The binder covers a patch of β-sheet and the neighbouring loops on its target, a MoaD/ThiS family protein from Actinomycetota. This surface has a hydrophobic centre, a charged rim and, on one side, the C-terminal tail.

Target sequence: MSRVSVRLFGGAAEAFGEAEAEVDGVTTLTGLADALGEADGRLREILEQCSFFVDGEHRKNLDATLPEECRVDVLPPFAGG

Starting minibinder, 70 residues: QKKKIEIEFFGTDGSALEKFLQIADMMEELGFDVRLRKEELPNGNLEFRLEFEDKNGDEYIIILYLNFSQ

Predicted complex (target, then binder):
Amino acid sequence: MSRVSVRLFGGAAEAFGEAEAEVDGVTTLTGLADALGEADGRLREILEQCSFFVDGEHRKNLDATLPEECRVDVLPPFAGG
Amino acid sequence: QKKKIEIEFFGTDGSALEKFLQIADMMEELGFDVRLRKEELPNGNLEFRLEFEDKNGDEYIIILYLNFSQ
């Protein structure tokens, strides 16, 4: 179980409605993305295209276990167009 | 033995980062050990450092500066 401080950039932040969030009770980036996008299918689609950095390091394997406390940056690959 | 090639890129959105990630993938396919790190600079811009090491232990660094939301 992890406490995650999330920062979203660009169109991901716009779709989420906030640039920052705290999410508890997730264990992976896949779980984090599911939690962030649960209520909004558009955001979920955006999150599937995003790059995730855990404590500043890029993570390709979204199913790897997160640290108990970490900061995750969510960066979309496009400017919104 | 350590060699350093530093190439700087500047971008204003995630499309530059996407290309940077494609470079990282290509380097991994070629057999390099690859690491990509992100840091936030004092001015709010992001610095992405793509570090890769070849079989001889030589290191190469490519840096992307990304100015988002500006």
């Amino acid at each position: 179980m992890s406490r995650v401080s999330v920062r979203l950039f660009g169109g991901a932040a716009e779709a989420f409605g906030e640039a920052e969030a705290e999410v508890d009770g997730v264990t992976t980036l896949t779980g984090l993305a599911d939690a962030l996008g649960e209520a909004d299918g558009r955001l979920r689609e955006i999150l599937e295209q995003c790059s995730f950095f855990v404590d500043g390091e890029h993570r390709k394997n979204l199913d790897a276990t997160l640290p108990e406390e970490c900061r995750v940056d969510v960066l979309p690959p496009f400017a919104g167009g | 033995q350590k060699k350093k090639i530093e190439i700087e890129f500047f971008g204003t959105d995630g499309s530059a980062l996407e290309k940077f990630l494609q470079i990282a993938d290509m380097m991994e396919e070629l057999g390099f050990d690859v690491r990509l790190r992100k840091e936030e600079l004092p001015n709010g811009n992001l610095e992405f450092r793509l570090e890769f090491e070849d079989k001889n232990g030589d290191e190469y660094i490519i840096i992307l500066y990304l100015n988002f939301s500006q």

All structures and outcomes here are computed, with the effect of each change inferred from a predicted complex rather than measured.

The binder's second strand forms backbone hydrogen bonds with target Gly56 and His58, while its first helix and third strand meet target Phe53 and Leu75. Each mutant is made from the running best, initially this design, and compared with it. Changed residues always belong to the binder, and their contact partners to the target.

The first mutant changes Ser15 to Trp, Leu21 to His, Arg35 to His and Glu40 to Arg. In the helix, Ser15 makes a backbone hydrogen bond to Pro77 and Leu21 touches His58; on the second strand, Arg35 and Glu40 form salt bridges with Glu57 and Arg7. The modelled interface deteriorates sharply, and the binder cannot be placed reliably. Repulsion between Arg40 and target Arg7 may contribute.

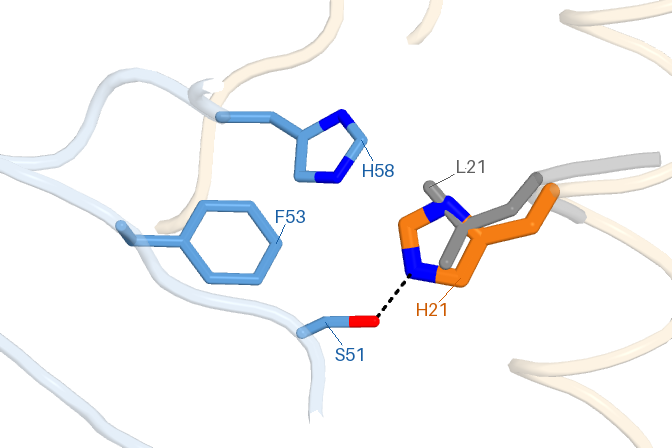
Leu21 to His, with the old side chain gray, the new one orange and target Ser51, Phe53 and His58 blue. Each close-up shows one of several predicted models, with close polar atoms joined by dashes; the text counts only contacts that most of the models share.

Ser15 to Tyr and Leu21 to Ser come next, with Lys38 to Asn and Leu46 to Tyr. Lys38, on the second strand, lies against Phe53 and pairs with Asp73; Leu46, on the third, touches Phe9. The predicted effect is strongly negative, with no dependable binding geometry. Asparagine may be too short and polar to cover Phe53.

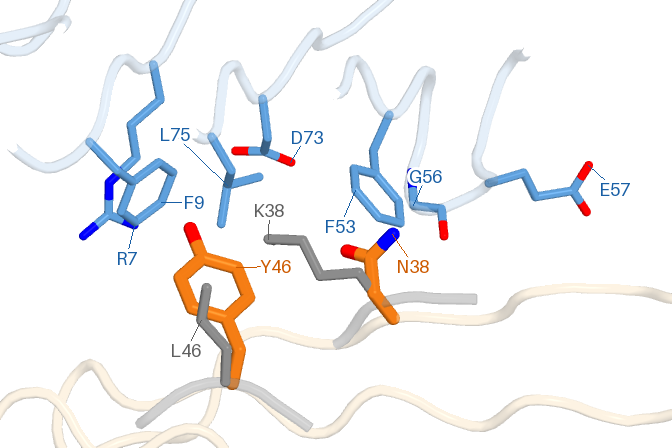
Lys38 to Asn and Leu46 to Tyr, near target Phe9, Phe53 and Asp73.

Another mutant combines Asp13 to Tyr, Glu28 to Lys, Arg35 to Val and Leu36 to Gly. Asp13 touches Ala79 from a loop, helical Glu28 pairs with Lys60, and Leu36 rests against Phe53 and His58. These changes are predicted to impair binding severely, leaving the contacts uncertain. Glycine probably loosens the pairing strand, and Lys28 may repel target Lys60.

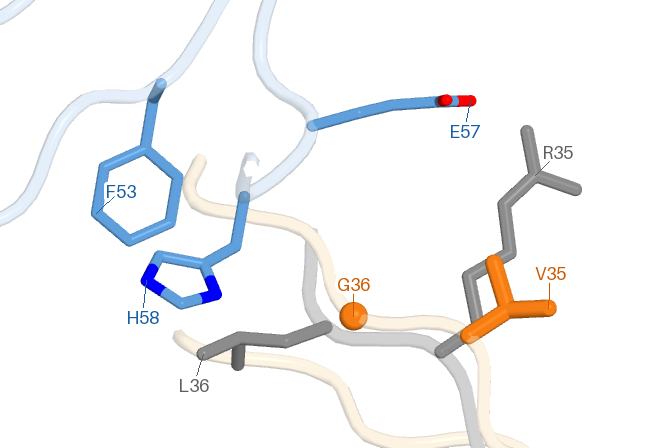
Leu36 to Gly and Arg35 to Val, beside target Phe53, Glu57 and His58.

Glu18 to Gln alters a helix contact with Pro77, and is joined by Leu21 to Tyr, Lys38 to Glu and Leu46 to Ile. The modelled interface deteriorates greatly. No clear arrangement emerges, but Glu38 would put a negative charge beside target Asp73, a plausible penalty.

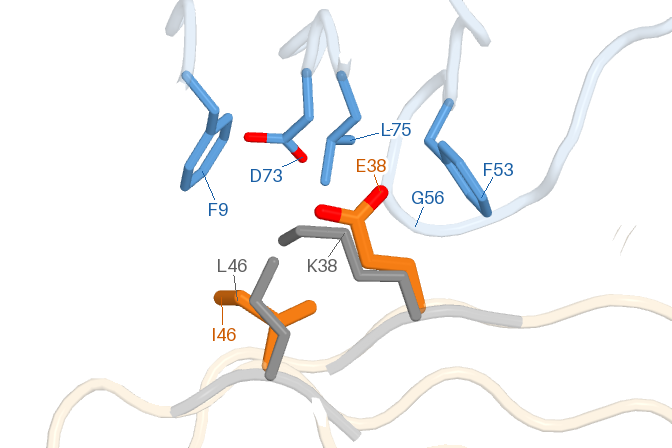
Lys38 to Glu and Leu46 to Ile, near target Phe9, Phe53 and Asp73.

Leu21 to Asp, Glu28 to Gln, Arg35 to Ala and Leu46 to Lys replace residues touching His58, Lys60, Glu57 and Phe9, respectively. The predicted effect is heavily negative, and the binder's position is unresolved. Charging hydrophobic positions while removing salt bridges probably costs too much at once.

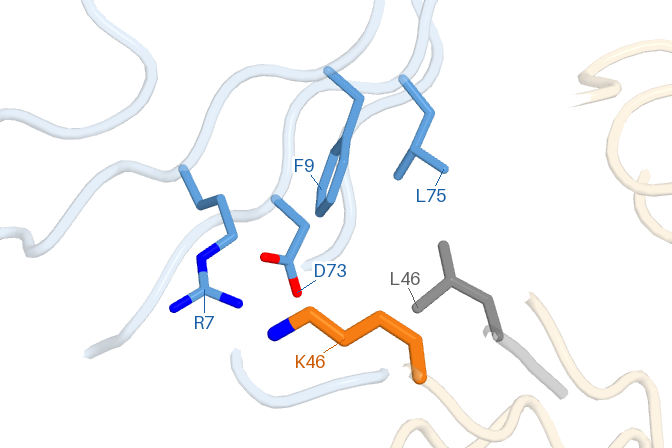
Leu46 to Lys, with target Arg7, Phe9, Asp73 and Leu75.

The next mutant carries Asp13 to Asn, Leu17 to Ile, Arg35 to Val and Leu46 to Val. Leu17 reaches from the helix to Phe53 and Leu75. The set is predicted to impair binding, though less severely than the earlier ones. Placement is again doubtful; the β-branched replacements may reach the hydrophobic centre less well.

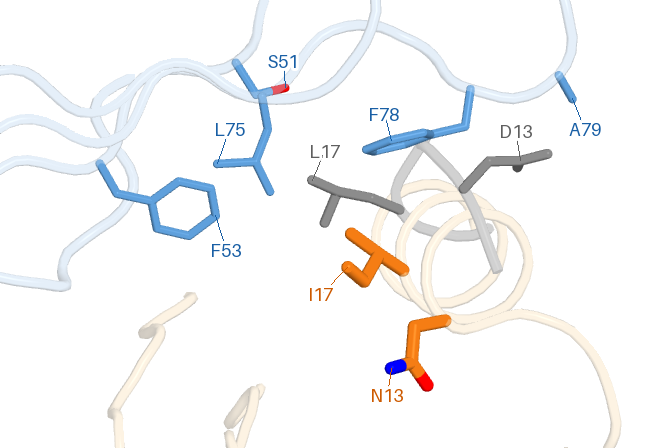
Leu17 to Ile and Asp13 to Asn, near target Phe53, Leu75 and Ala79.

Asp13 to Leu and Glu28 to Arg accompany Leu36 to Pro and Phe48 to Met. Leu36 bonds to His58 through its backbone, and Phe48, on the third strand, covers Phe53 and Leu75. The modelled interface deteriorates markedly, with no trustworthy contacts. Proline lacks an amide hydrogen and could disrupt strand pairing.

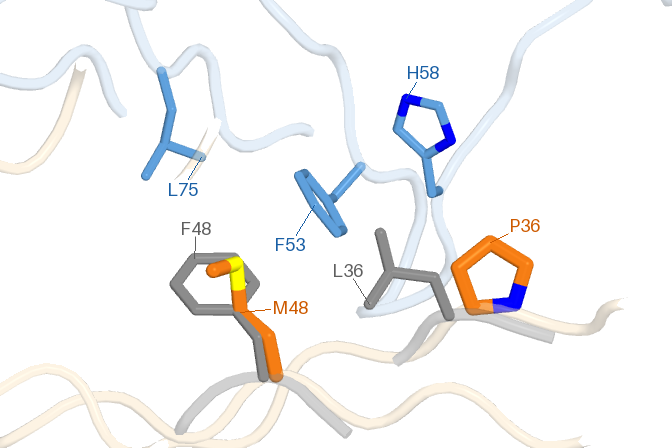
Leu36 to Pro and Phe48 to Met, beside target Phe53, His58 and Leu75.

Now consider Gly14 to Pro, Leu17 to Phe, Lys38 to Phe and Phe68 to Leu. Gly14 only grazes the target's tail, Leu17 and Lys38 share Phe53, and Phe68 touches Phe9 from a loop. The predicted effect is strongly positive, and all four changes enter the running best.

Phe38 gives up the salt bridge but keeps the backbone bond to Gly56, and spans Phe9, Phe53, Asp73 and Leu75. Phe17 additionally reaches Ser51 and joins Pro14, Leu46 and Leu68 around target Phe78, while binder residues 13, 15 and 21 lose their firm contacts. Broader hydrophobic burial probably outweighs these losses, although no single change can be credited.

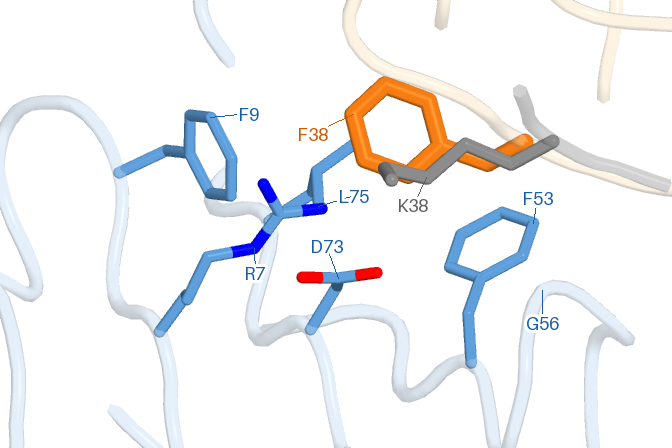
Lys38 to Phe, among target Phe9, Phe53, Asp73 and Leu75.

On this background come Asp25 to Glu, Glu28 to Leu, Glu40 to Ser and Leu46 to Val. Asp25 and Glu28 both pair with Lys60, Glu40 meets Arg7 and Phe9, and Leu46 touches Phe78. The modelled interface deteriorates steeply. Glu25 keeps its bridge and Leu21 regains His58, but Leu28 and Val46 disengage and Ser40 only brushes Arg7. These losses around the rim likely add up.

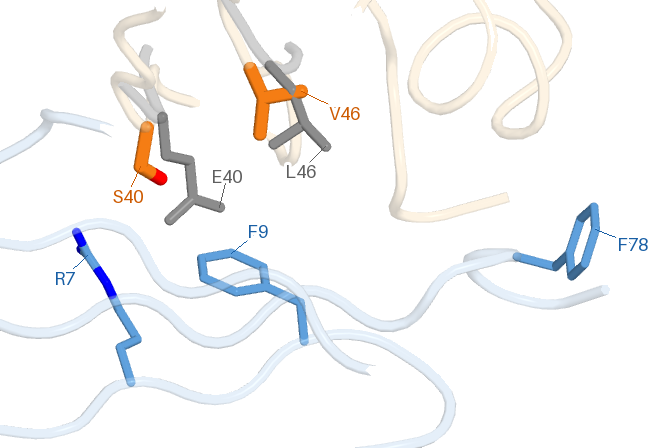
Glu40 to Ser and Leu46 to Val, with target Arg7, Phe9 and Phe78.

Arg37 to Lys, Leu46 to Ile, Phe48 to Tyr and Leu68 to Ile follow. Arg37 skims Phe53, Gly56 and Glu57, both leucines meet Phe78, and Phe48 covers the centre. The mutant is predicted to impair binding greatly and has no settled placement. The tyrosine hydroxyl may be costly to bury beside target Phe53 and Leu75.

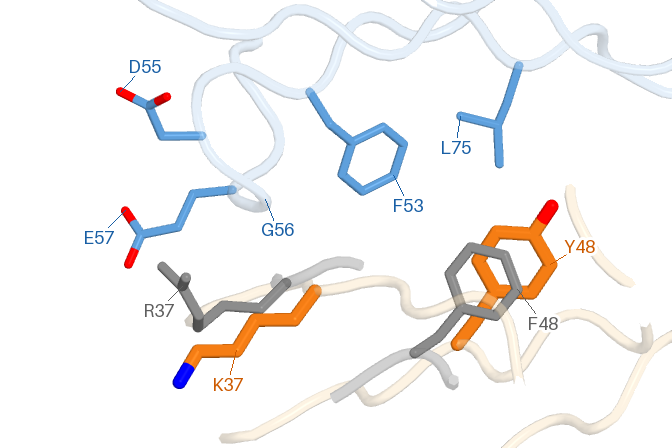
Phe48 to Tyr and Arg37 to Lys, near target Phe53, Gly56 and Leu75.

Ser15 to Asn, Glu28 to Ile, Leu36 to Gln and Phe38 to Val alter a faint contact with Ala79, a bridge to Lys60 and two strand residues over Phe53. The predicted effect is sharply negative. The new contacts are uncertain, but polar glutamine and small valine would probably leave the centre poorly covered.

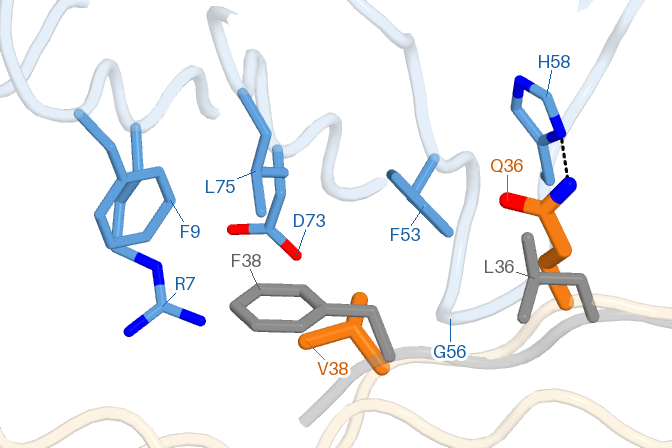
Phe38 to Val and Leu36 to Gln, beside target Phe9, Phe53 and His58.

Another set comprises Glu18 to Met, Leu21 to Lys, Glu40 to Leu and Asp58 to Asn. Glu18 touches Pro77, Leu21 lies loosely near Ser51 and His58, Glu40 pairs with Arg7 beside Phe9, and binder Asp58 has no lasting partner. The modelled interface improves, making this the running best. Met18 retains Pro77, Lys21 hydrogen-bonds to Ser51, Leu40 lies against Arg7 and Phe9, and Asn58 stays free. The new hydrogen bond and added nonpolar surface may both help; the Arg7 salt bridge appears dispensable.

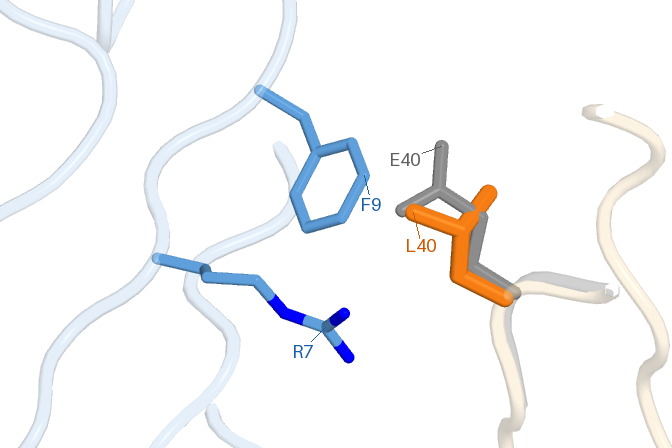
Glu40 to Leu, next to target Arg7 and Phe9.

Pro14 to Trp, Asp25 to Tyr, Phe38 to Tyr and Phe48 to Tyr replace a neighbour of Phe78, a partner of Lys60 and two rings over Phe53 and Leu75. They are predicted to impair binding severely, and no reliable complex results. Hydroxyl groups may suit the centre poorly, and tryptophan could crowd the target's tail.

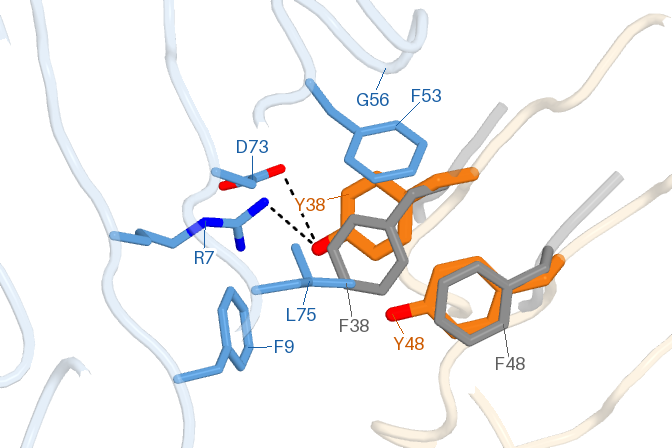
Phe38 to Tyr and Phe48 to Tyr, among target Phe9, Phe53 and Leu75.

Asp25 to Arg and Glu28 to Lys replace the partners of Lys60, alongside Leu36 to Tyr, over Phe53 and His58, and Leu68 to Lys, beside Phe78. The modelled interface deteriorates greatly. Tyr36 preserves the leucine's contacts, but Arg25, Lys28 and Lys68 disengage, and Phe17 loses Ser51 and Phe53. Repulsion from target Lys60 and reduced cover of Phe78 are likely causes.

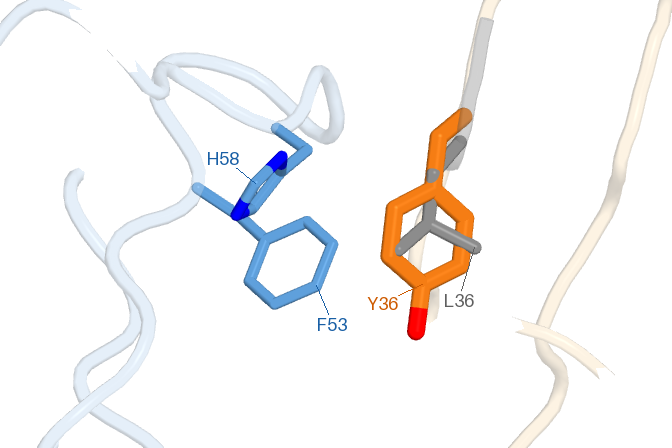
Leu36 to Tyr, beside target Phe53 and His58.

Lys21 to Leu and Phe38 to Met alter the partner of Ser51 and a central ring, while Asn45 to Asp and Tyr60 to Val lie outside the interface. The predicted effect is negative. Met38 keeps the same neighbours, but Leu21 cannot bond to Ser51, Leu46 shifts from Phe78 to Phe9, and Leu68 also picks up Phe9. The lost bond or the rearranged packing could be responsible.

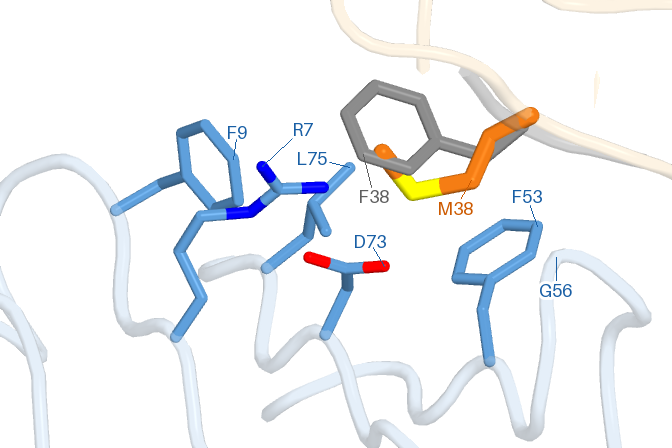
Phe38 to Met, among target Phe9, Phe53, Asp73 and Leu75.

Lys4 to Ile, Phe52 to Tyr, Asn56 to Asp and Ile63 to Thr involve strand and loop residues without persistent target contacts. The predicted effect is roughly neutral, so the running best stands. The replacements do not engage the target either, which probably explains the result, although Lys21 now touches Ser51 without a hydrogen bond.

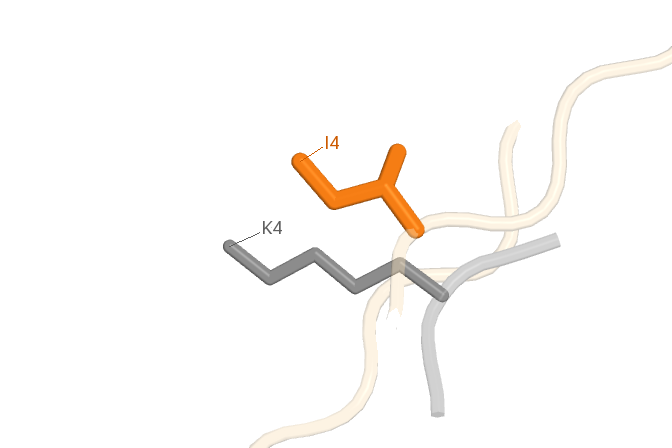
Lys4 to Ile, with no target residue near enough to be drawn.

The best design overall therefore carries Gly14 to Pro, Leu17 to Phe, Lys38 to Phe and Phe68 to Leu, plus Glu18 to Met, Leu21 to Lys, Glu40 to Leu and Asp58 to Asn. Its modelled interface improves greatly on the start and is predicted with confidence.

Final sequence: QKKKIEIEFFGTDPSAFMKFKQIADMMEELGFDVRLRFELLPNGNLEFRLEFEDKNGNEYIIILYLNLSQ

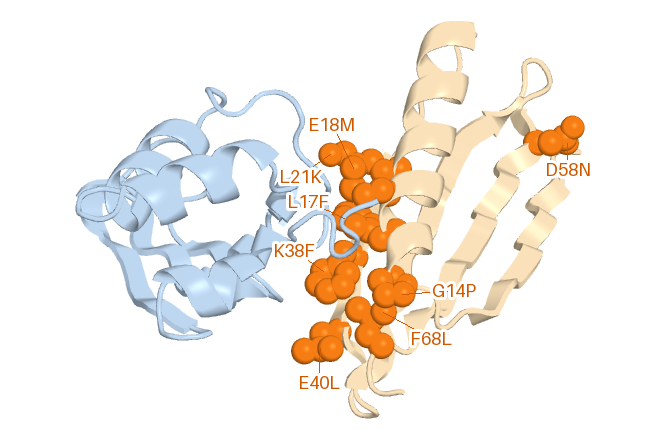
The final complex, with the target pale blue, the binder pale orange and side chains that differ from the start as orange spheres.

Against this target, the predictions favor a binder strand that pairs with target Gly56 and His58, supported by broad hydrophobic cover. Phenylalanines at binder positions 17, 38 and 48, with leucine at 36, cover the centre around target Phe53 and Leu75. Proline at 14 and leucines at 46 and 68 surround target Phe78. At the rim, the favored design has acidic residues at 25 and 28 for target Lys60, nonpolar chains at 18 for Pro77 and at 40 for Arg7 and Phe9, and lysine at 21 within reach of Ser51.

Because the changes came in groups, individual preferences remain inferences. Taken together, the predictions argue against glycine or proline in the pairing strand, small or polar side chains over the centre, tyrosine at 38 and 48, β-branched residues at 46, and positive charges facing target Lys60.